Substitutions in a nanobody modelled against a Magnetospirillum HPt domain

A glutamate stands out from a helix of the target, an HPt domain-containing protein from Magnetospirillum, at a site where leucines and valines lie among arginines. The binder is a nanobody (VHH), numbered sequentially rather than by an antibody scheme.

Target sequence: MSDDLPIDSEALARAEAALAALSKDYLSWAEADLVALRRALADRDWDGLHRIAHNTKGQAATFGYPLVSILAGRLCFLILTHGQPEPEQWRQAQALVDGIGRVLVGSLTGDGGEAGQQLLAELS

Starting binder: EVQLVESGGGLVQAGGFLRLSCELRGSTISTYRMAWFRQAPGKEREFVAGMLLGGFTYEFVKGRFTISRDNAKSTVYLQMSSLKPEDTAIYFCARAGKGPLSIKAEKYDYWGRGTQVTVSS

Here is the predicted structure of the unmutated complex.
């Protein structure tokens, strides 16, 4: 295995600037996904809920919101293990989507501190 | 000119209820994220509740306050129940800029003058 070439300072600066620009837009994208999740719940669209949750899970940790990835992952698991949801699954999905919103609205970045850990425990 | 006008504040006994109103003038309410904040004496403004596009809500005073809206009246409401002395504050209505709903007051571009809520024990 060959070693990686050293990264010059200009290439690193460009990469850092690109990541910063993407992070500026993330919260707007995440809110759009949150609205879409809430609509899927209102419409009882189980498959749509999964598609949106899967996308949400894949993006959030990269942009500093690992709690969103965790909650979206729990939502994906709920959907994949219950092909025909009963009222309890809809209540659980509602709670997880509300939790994602509380992380985003509350700006619970990283591990979310005490508030974030309490939220994860409440929704486990 | 966009203007937010709060009303409905006042003095109420602990355990009571109150409904605050916020009329958005000069624009339609349905296309904006709206929020309620409060500020107790000597404290920073604190997010209370907010509404996403599409009418979905988040309330941070768990189980006691509910945000709602009436698009025809361009009005958002805060229904407050089980009031406690620690809810005493000036309550502000705010409209978010183009960014997402947030607890950060800096994300809001229009603010009302506020309405006083005083809860006596």
């Amino acid at each position: 295995m060959s070693d990686d070439l050293p990264i010059d300072s200009e290439a690193l600066a460009r990469a850092e600037a690109a990541l910063a620009a993407l992070s500026k837009d993330y919260l707007s994208w995440a809110e759009a996904d949150l609205v879409a999740l809430r609509r899927a719940l209102a419409d009882r669209d189980w498959d749509g809920l999964h598609r949106i949750a899967h996308n949400t899970k894949g993006q959030a940790a990269t942009f500093g919101y690992p709690l969103v990835s965790i909650l979206a992952g729990r939502l994906c698991f709920l959907i994949l293990t219950h092909g025909q949801p009963e009222p309890e699954q809809w209540r659980q999905a509602q709670a997880l989507v509300d939790g994602i919103g509380r992380v985003l609205v509350g700006s619970l970045t990283g591990d979310g501190g005490e508030a974030g850990q309490q939220l994860l425990a409440e929704l486990s | 000119e966009v203007q937010l006008v709060e009303s409905g504040g006042g003095l109420v006994q602990a355990g009571g209820f109150l409904r605050l109103s916020c009329e958005l003038r000069g624009s339609t309410i349905s296309t904006y994220r709206m929020a309620w904040f409060r500020q107790a004496p000597g404290k920073e403004r604190e997010f209370v509740a907010g509404m996403l596009l599409g009418g979905f809500t988040y309330e941070f005073v768990k189980g006691r306050f509910t945000i709602s809206r009436d698009n025809a009246k361009s009005t958002v409401y805060l229904q407050m129940s089980s009031l406690k002395p620690e809810d005493t504050a000036i309550y502000f209505c705010a409209r978010a800029g183009k960014g997402p709903l947030s607890i950060k007051a800096e994300k809001y571009d229009y603010w009302g003058r506020g309405t006083q809520v005083t809860v006596s024990s």

All structures are models, and every statement about binding rests on a calculation rather than a measurement.

That glutamate, target E31, initially forms a salt bridge with binder R33 and a hydrogen bond with the backbone of binder L101. The binder's L52, F56 and Y58, in CDR2, cover target L34, V35, R38 and R39. Its framework residues F47 and F60 join L101 and I103 of CDR3 around target V105. Each variant is made from, and compared with, the best design so far.

1. Y58A, in CDR2, is predicted to be damaging. The tyrosine lies against target L34, D98, G101 and R102 and hydrogen-bonds to R38, whereas the alanine variant has no reliably modelled position on the target. A methyl group probably fills too little of the space between the target's helices. The starting design is retained.

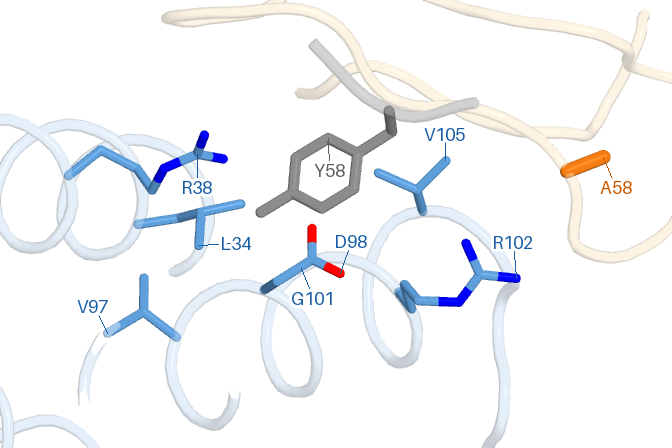
Y58A, laid onto the earlier pose near target L34, R38, G101 and R102, with the old side chain gray, the new one orange and target residues blue. Dashes in these pictures mark polar contacts in a single prediction; only those that persist from model to model count as bonds in the text.

2. The calculation disfavors L52A with L53F, both in CDR2. Binder L52 rests on target E31, L34 and V35, while L53 only grazes V35. The variant cannot be placed with confidence. Lost nonpolar cover at 52 is a plausible cause, but the added ring at 53 could also be responsible. Neither is kept.

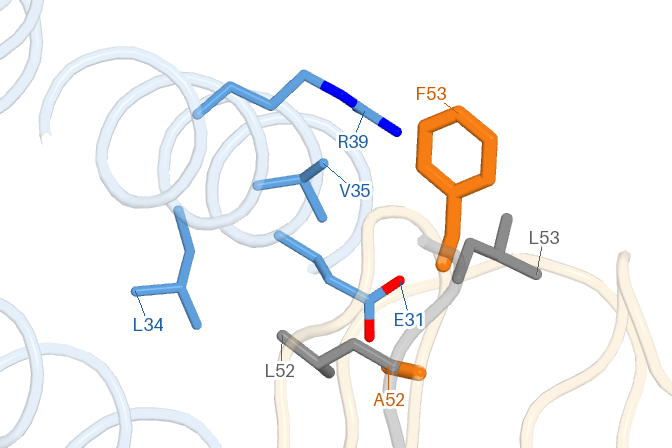
L52A and L53F, laid onto the earlier pose beside target E31, L34, V35 and R39.

3. G54E in CDR2, together with I103A in CDR3, ranks higher. The glutamate reaches target V35, where glycine makes no lasting contact. The alanine gives up target G106 but still touches V105 and keeps the hydrogen bond between their backbones, which needs no large side chain. Binder L52 loses target V35, and binder Y58 loses target R38 and D98. Neither substitution can be credited alone, and both are carried forward.

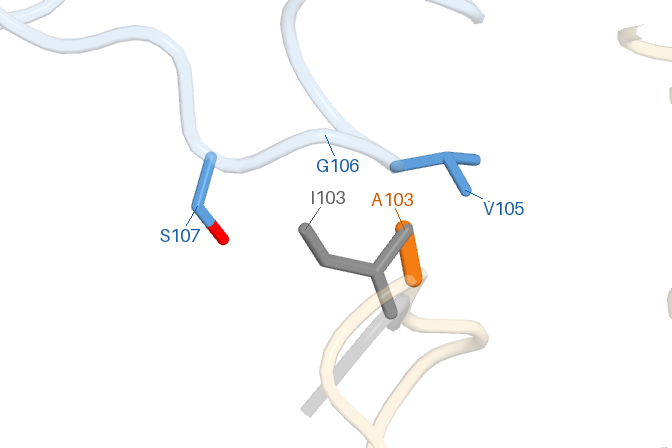
I103A beside target V105, G106 and S107.

4. E54P is predicted to be very harmful. The glutamate's contact with target V35 gives way to a model with no dependable binding pose. Proline restricts the backbone and lacks an amide hydrogen, so it may distort the CDR2 turn. E54 stays.

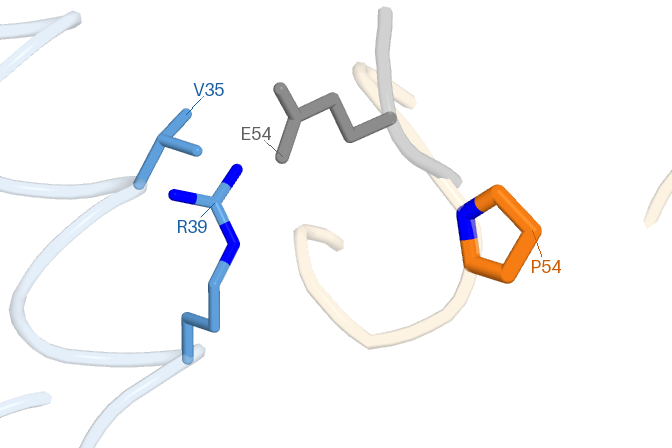
E54P, laid onto the earlier pose near target V35 and R39.

5. Combining F56E in CDR2 with K104S in CDR3 ranks far lower. The phenylalanine spreads over target V35, R38 and R39; the glutamate keeps V35 and forms a salt bridge with R39, but leaves R38. The serine loses the lysine's glancing contact with target S107. Binder Y58 shifts from target L34 toward D98 and R102, hydrogen-bonding to their backbones. An exposed charge pair may be a poor replacement for a ring, although K104S could contribute. Both are dropped.

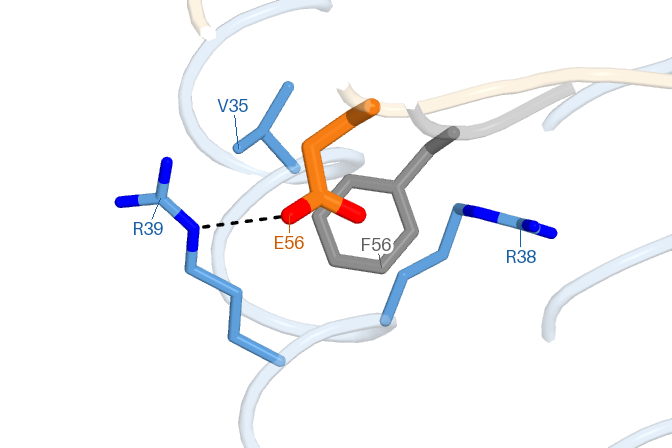
F56E with target V35, R38 and R39.

6. S102T, in CDR3, is predicted to be tolerated, with essentially no change in rank. Both side chains merely brush target V105 and S107, suggesting room for an extra methyl group but little use for it. Gains elsewhere, including a hydrogen bond from binder Y58 to target R38, accompany losses such as binder F56 on target R39. The serine is retained.

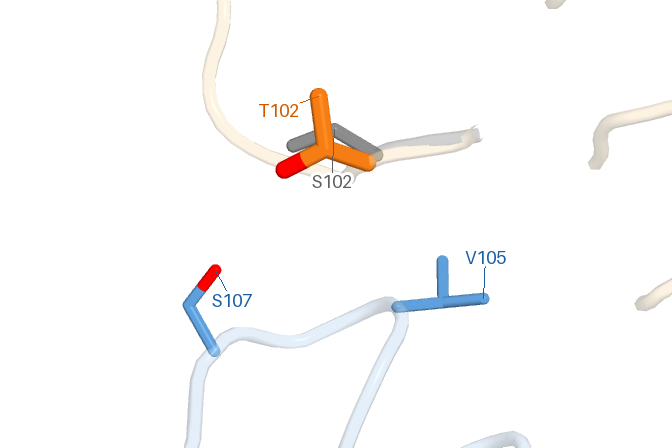
S102T next to target V105 and S107.

7. P100V, in CDR3, is disfavored by the calculation. Valine keeps the proline's contacts with target L27 and E31 and adds S28, while binder Y58 moves from target L34 toward D98 and R102. The local contacts do not explain the decline. Proline may hold the loop in a suitable shape, and it remains in place.

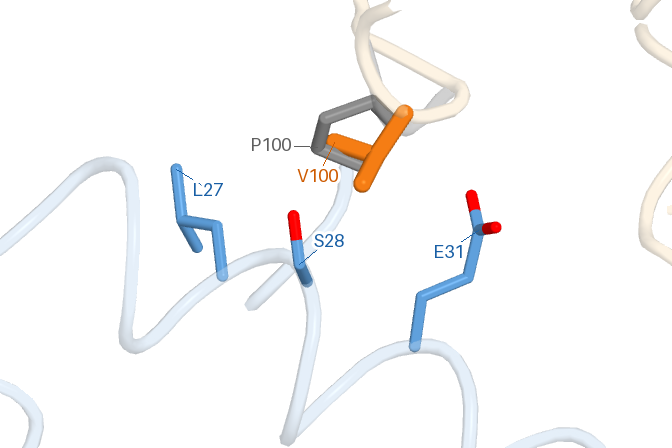
P100V with target L27, S28 and E31.

8. S102Y is predicted to be severely damaging. The binder's serine sits at the fringe of target V105 and S107, and with tyrosine the complex is no longer modelled confidently. Since threonine fits, the likely difficulty is the size of the ring. The substitution is discarded.

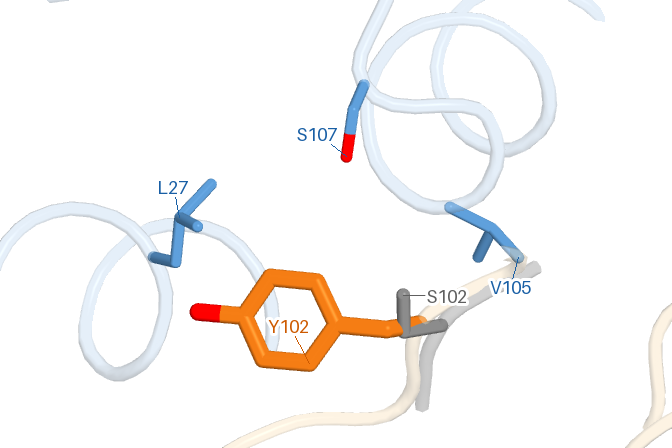
S102Y near target L27, V105 and S107.

9. S102N leaves the ranking about where it is. Asparagine replaces the serine's faint contacts with a hydrogen bond to target S107; binder Y58 also gains target D98, and binder P100 gains target S28. A bond at the edge of an interface competes with water and may yield little. The best design so far keeps its serine.

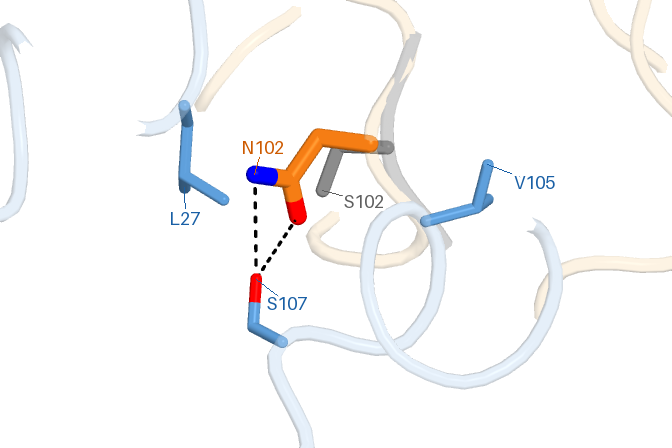
S102N near target L27, V105 and S107.

10. Y108S, in CDR3, ranks much lower. The tyrosine has no persistent contact with the target, yet the serine variant lacks a trustworthy pose. Interface contacts cannot account for this. The ring may support CDR3 from within the nanobody, and it is retained.

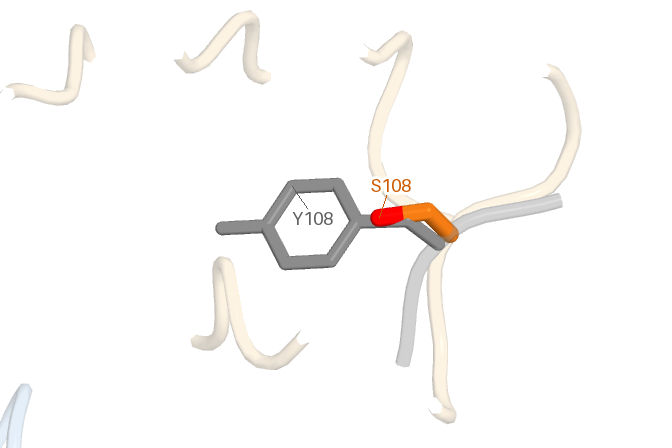
Y108S, laid onto the earlier pose, with no target residue close enough to be drawn.

11. G99N, also in CDR3, is predicted to be advantageous. Neither residue touches the target steadily. Elsewhere, binder Y58 hydrogen-bonds to target R38, the backbone of binder E59 bonds to target R102, and binder P100 meets target S28, while binder A103 loses its packing on target V105. The effect appears indirect, perhaps because replacing glycine makes the loop less flexible. N99 is carried forward.

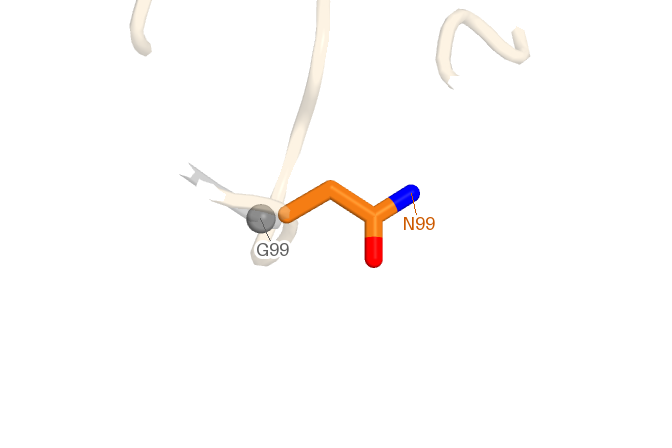
G99N, with no target residue close enough to be drawn.

12. The calculation strongly disfavors P100L. Proline now lies against target L27, S28 and E31, and leucine leaves the binder without a convincing placement. As with valine, losing the proline ring may loosen the loop, and the longer side chain may also crowd the target helix. P100 stays.

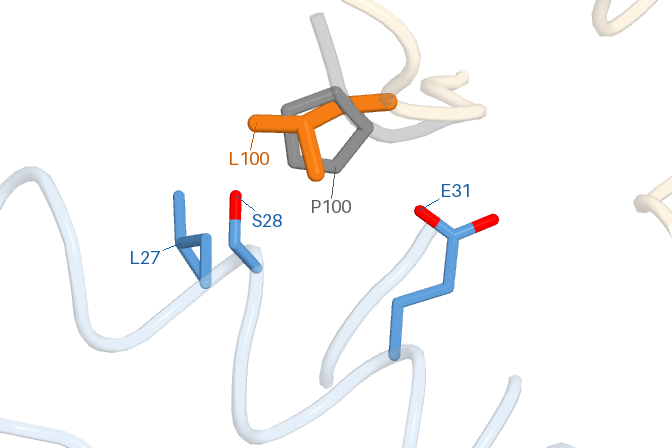
P100L beside target L27, S28 and E31.

13. E54G with K107L, in CDR2 and CDR3 respectively, is predicted to be harmless but no better. Glycine gives up target V35 and only skims R39. Neither residue at binder position 107 engages the target, and binder A103 gains target G106. The glutamate therefore seems dispensable here, unless the leucine offsets its loss. The pair is not adopted.

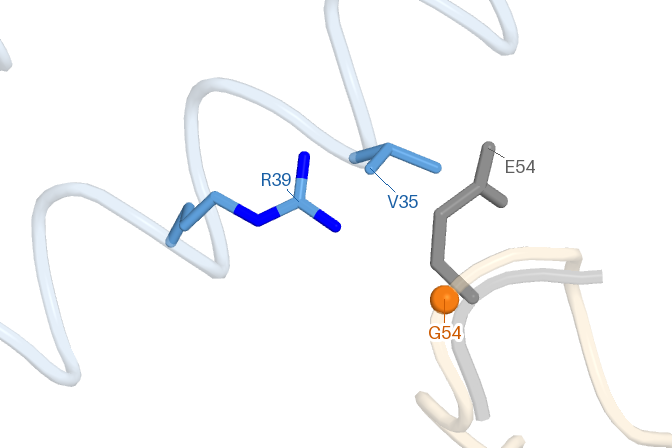
E54G near target V35 and R39.

14. F56N ranks lower. Asparagine touches and hydrogen-bonds to target R38 but abandons V35, which the phenylalanine also covers. The hydrogen bonds from binder Y58 to target R38 and from binder E59 to target R102 disappear. This single substitution supports the inference that a broad nonpolar face suits the valine and the arginine's carbon chain better than a small polar group does. F56 is kept.

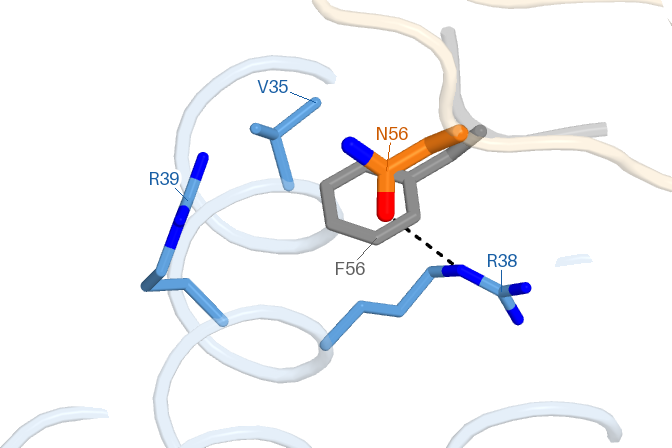
F56N with target V35, R38 and R39.

15. Y58V is predicted to be highly advantageous. Tyrosine contacts target L34, G101 and V105 and hydrogen-bonds to R38; valine sits on G101, R102 and V105. Binder L52 gains target L34 and V35, and binder E54 forms a salt bridge with target R39. The binder's E59 and K104 lose target R102 and S107, respectively. Valine plausibly lets CDR2 settle closer than tyrosine does, while filling space that alanine leaves empty. This becomes the best design so far.

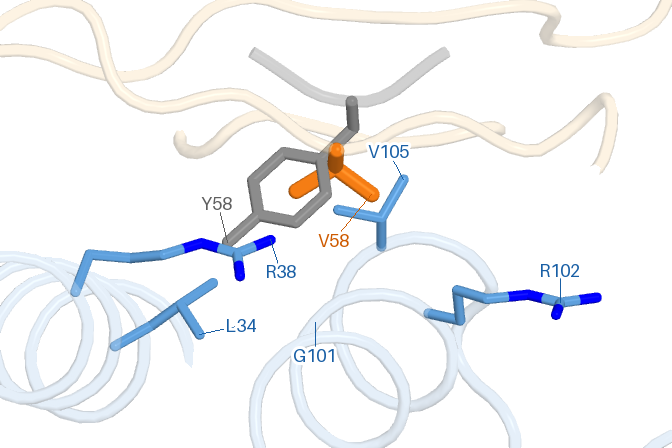
Y58V among target L34, R38, G101, R102 and V105.

16. L52K paired with E54D is predicted to be very damaging. Binder L52 covers target E31, L34 and V35, and binder E54 touches V35 and pairs with R39; the variant yields no credible pose. Lysine would bring charge onto a largely nonpolar patch, and aspartate has a shorter reach, but their effects cannot be separated. Both are rejected.

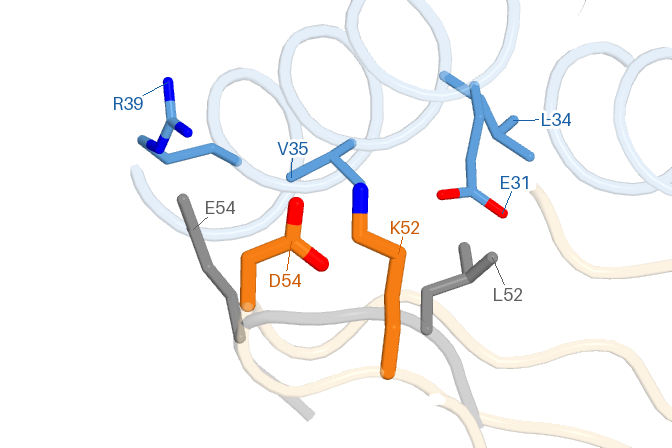
L52K and E54D, laid onto the earlier pose beside target E31, L34, V35 and R39.

17. V58F with A103V ranks far lower. Phenylalanine keeps target G101 and V105, trades R102 for L34, and appears to displace binder L52 from that leucine. Valine at 103 preserves the packing and backbone bond with target V105 and adds G106. A ring at 58 may again hold CDR2 away, though A103V could share responsibility. Neither is carried forward.

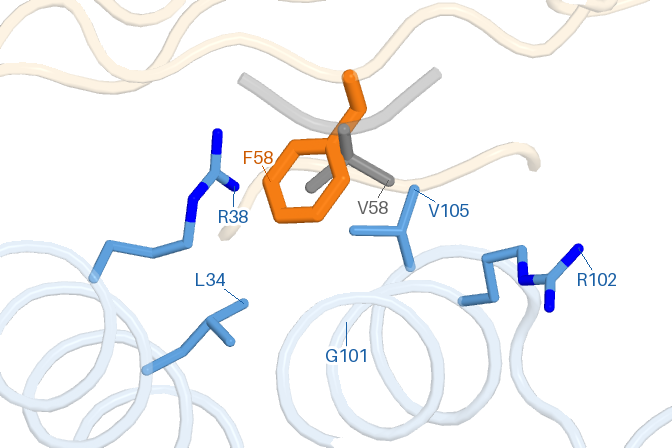
V58F among target L34, R38, G101, R102 and V105.

The best design overall is variant 15, which carries G54E, Y58V, G99N and I103A. It ranks far above the starting design, and its interface is modelled with confidence.

Final binder: EVQLVESGGGLVQAGGFLRLSCELRGSTISTYRMAWFRQAPGKEREFVAGMLLEGFTVEFVKGRFTISRDNAKSTVYLQMSSLKPEDTAIYFCARAGKNPLSAKAEKYDYWGRGTQVTVSS

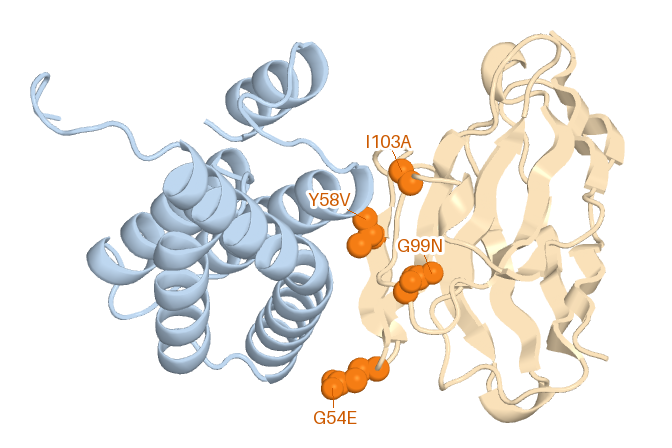
The final complex, with the target pale blue, the binder pale orange and the side chains that differ from the start as orange spheres.

The predictions favor a binder that closely covers the nonpolar parts of this helical site. Target V105 is surrounded by binder F47, V58, F60, L101 and A103, the last also bonding to it through the backbone. Target E31 is met by the charge of binder R33 and the backbone of binder L101. These polar contacts persist from start to finish, although R33 and L101 are never varied.

In CDR2, the calculation prefers a compact, branched side chain at 58 against target G101, R102 and V105, and an aromatic ring at 56 across V35, R38 and R39. Leucine at 52 suits target L34 and V35, although its replacements are seen only in pairs. Glutamate at 54 can pair with target R39 but is not clearly required. In CDR3, the preferred residues are proline at 100, a small polar residue at 102 and, away from the target, asparagine at 99 and tyrosine at 108.

The predictions argue against proline at 54, polar groups at 56, alanine or a ring at 58, valine or leucine at 100, a large ring at 102 and serine at 108. An added hydrogen bond or salt bridge does not by itself improve predicted binding, particularly when it costs nonpolar cover.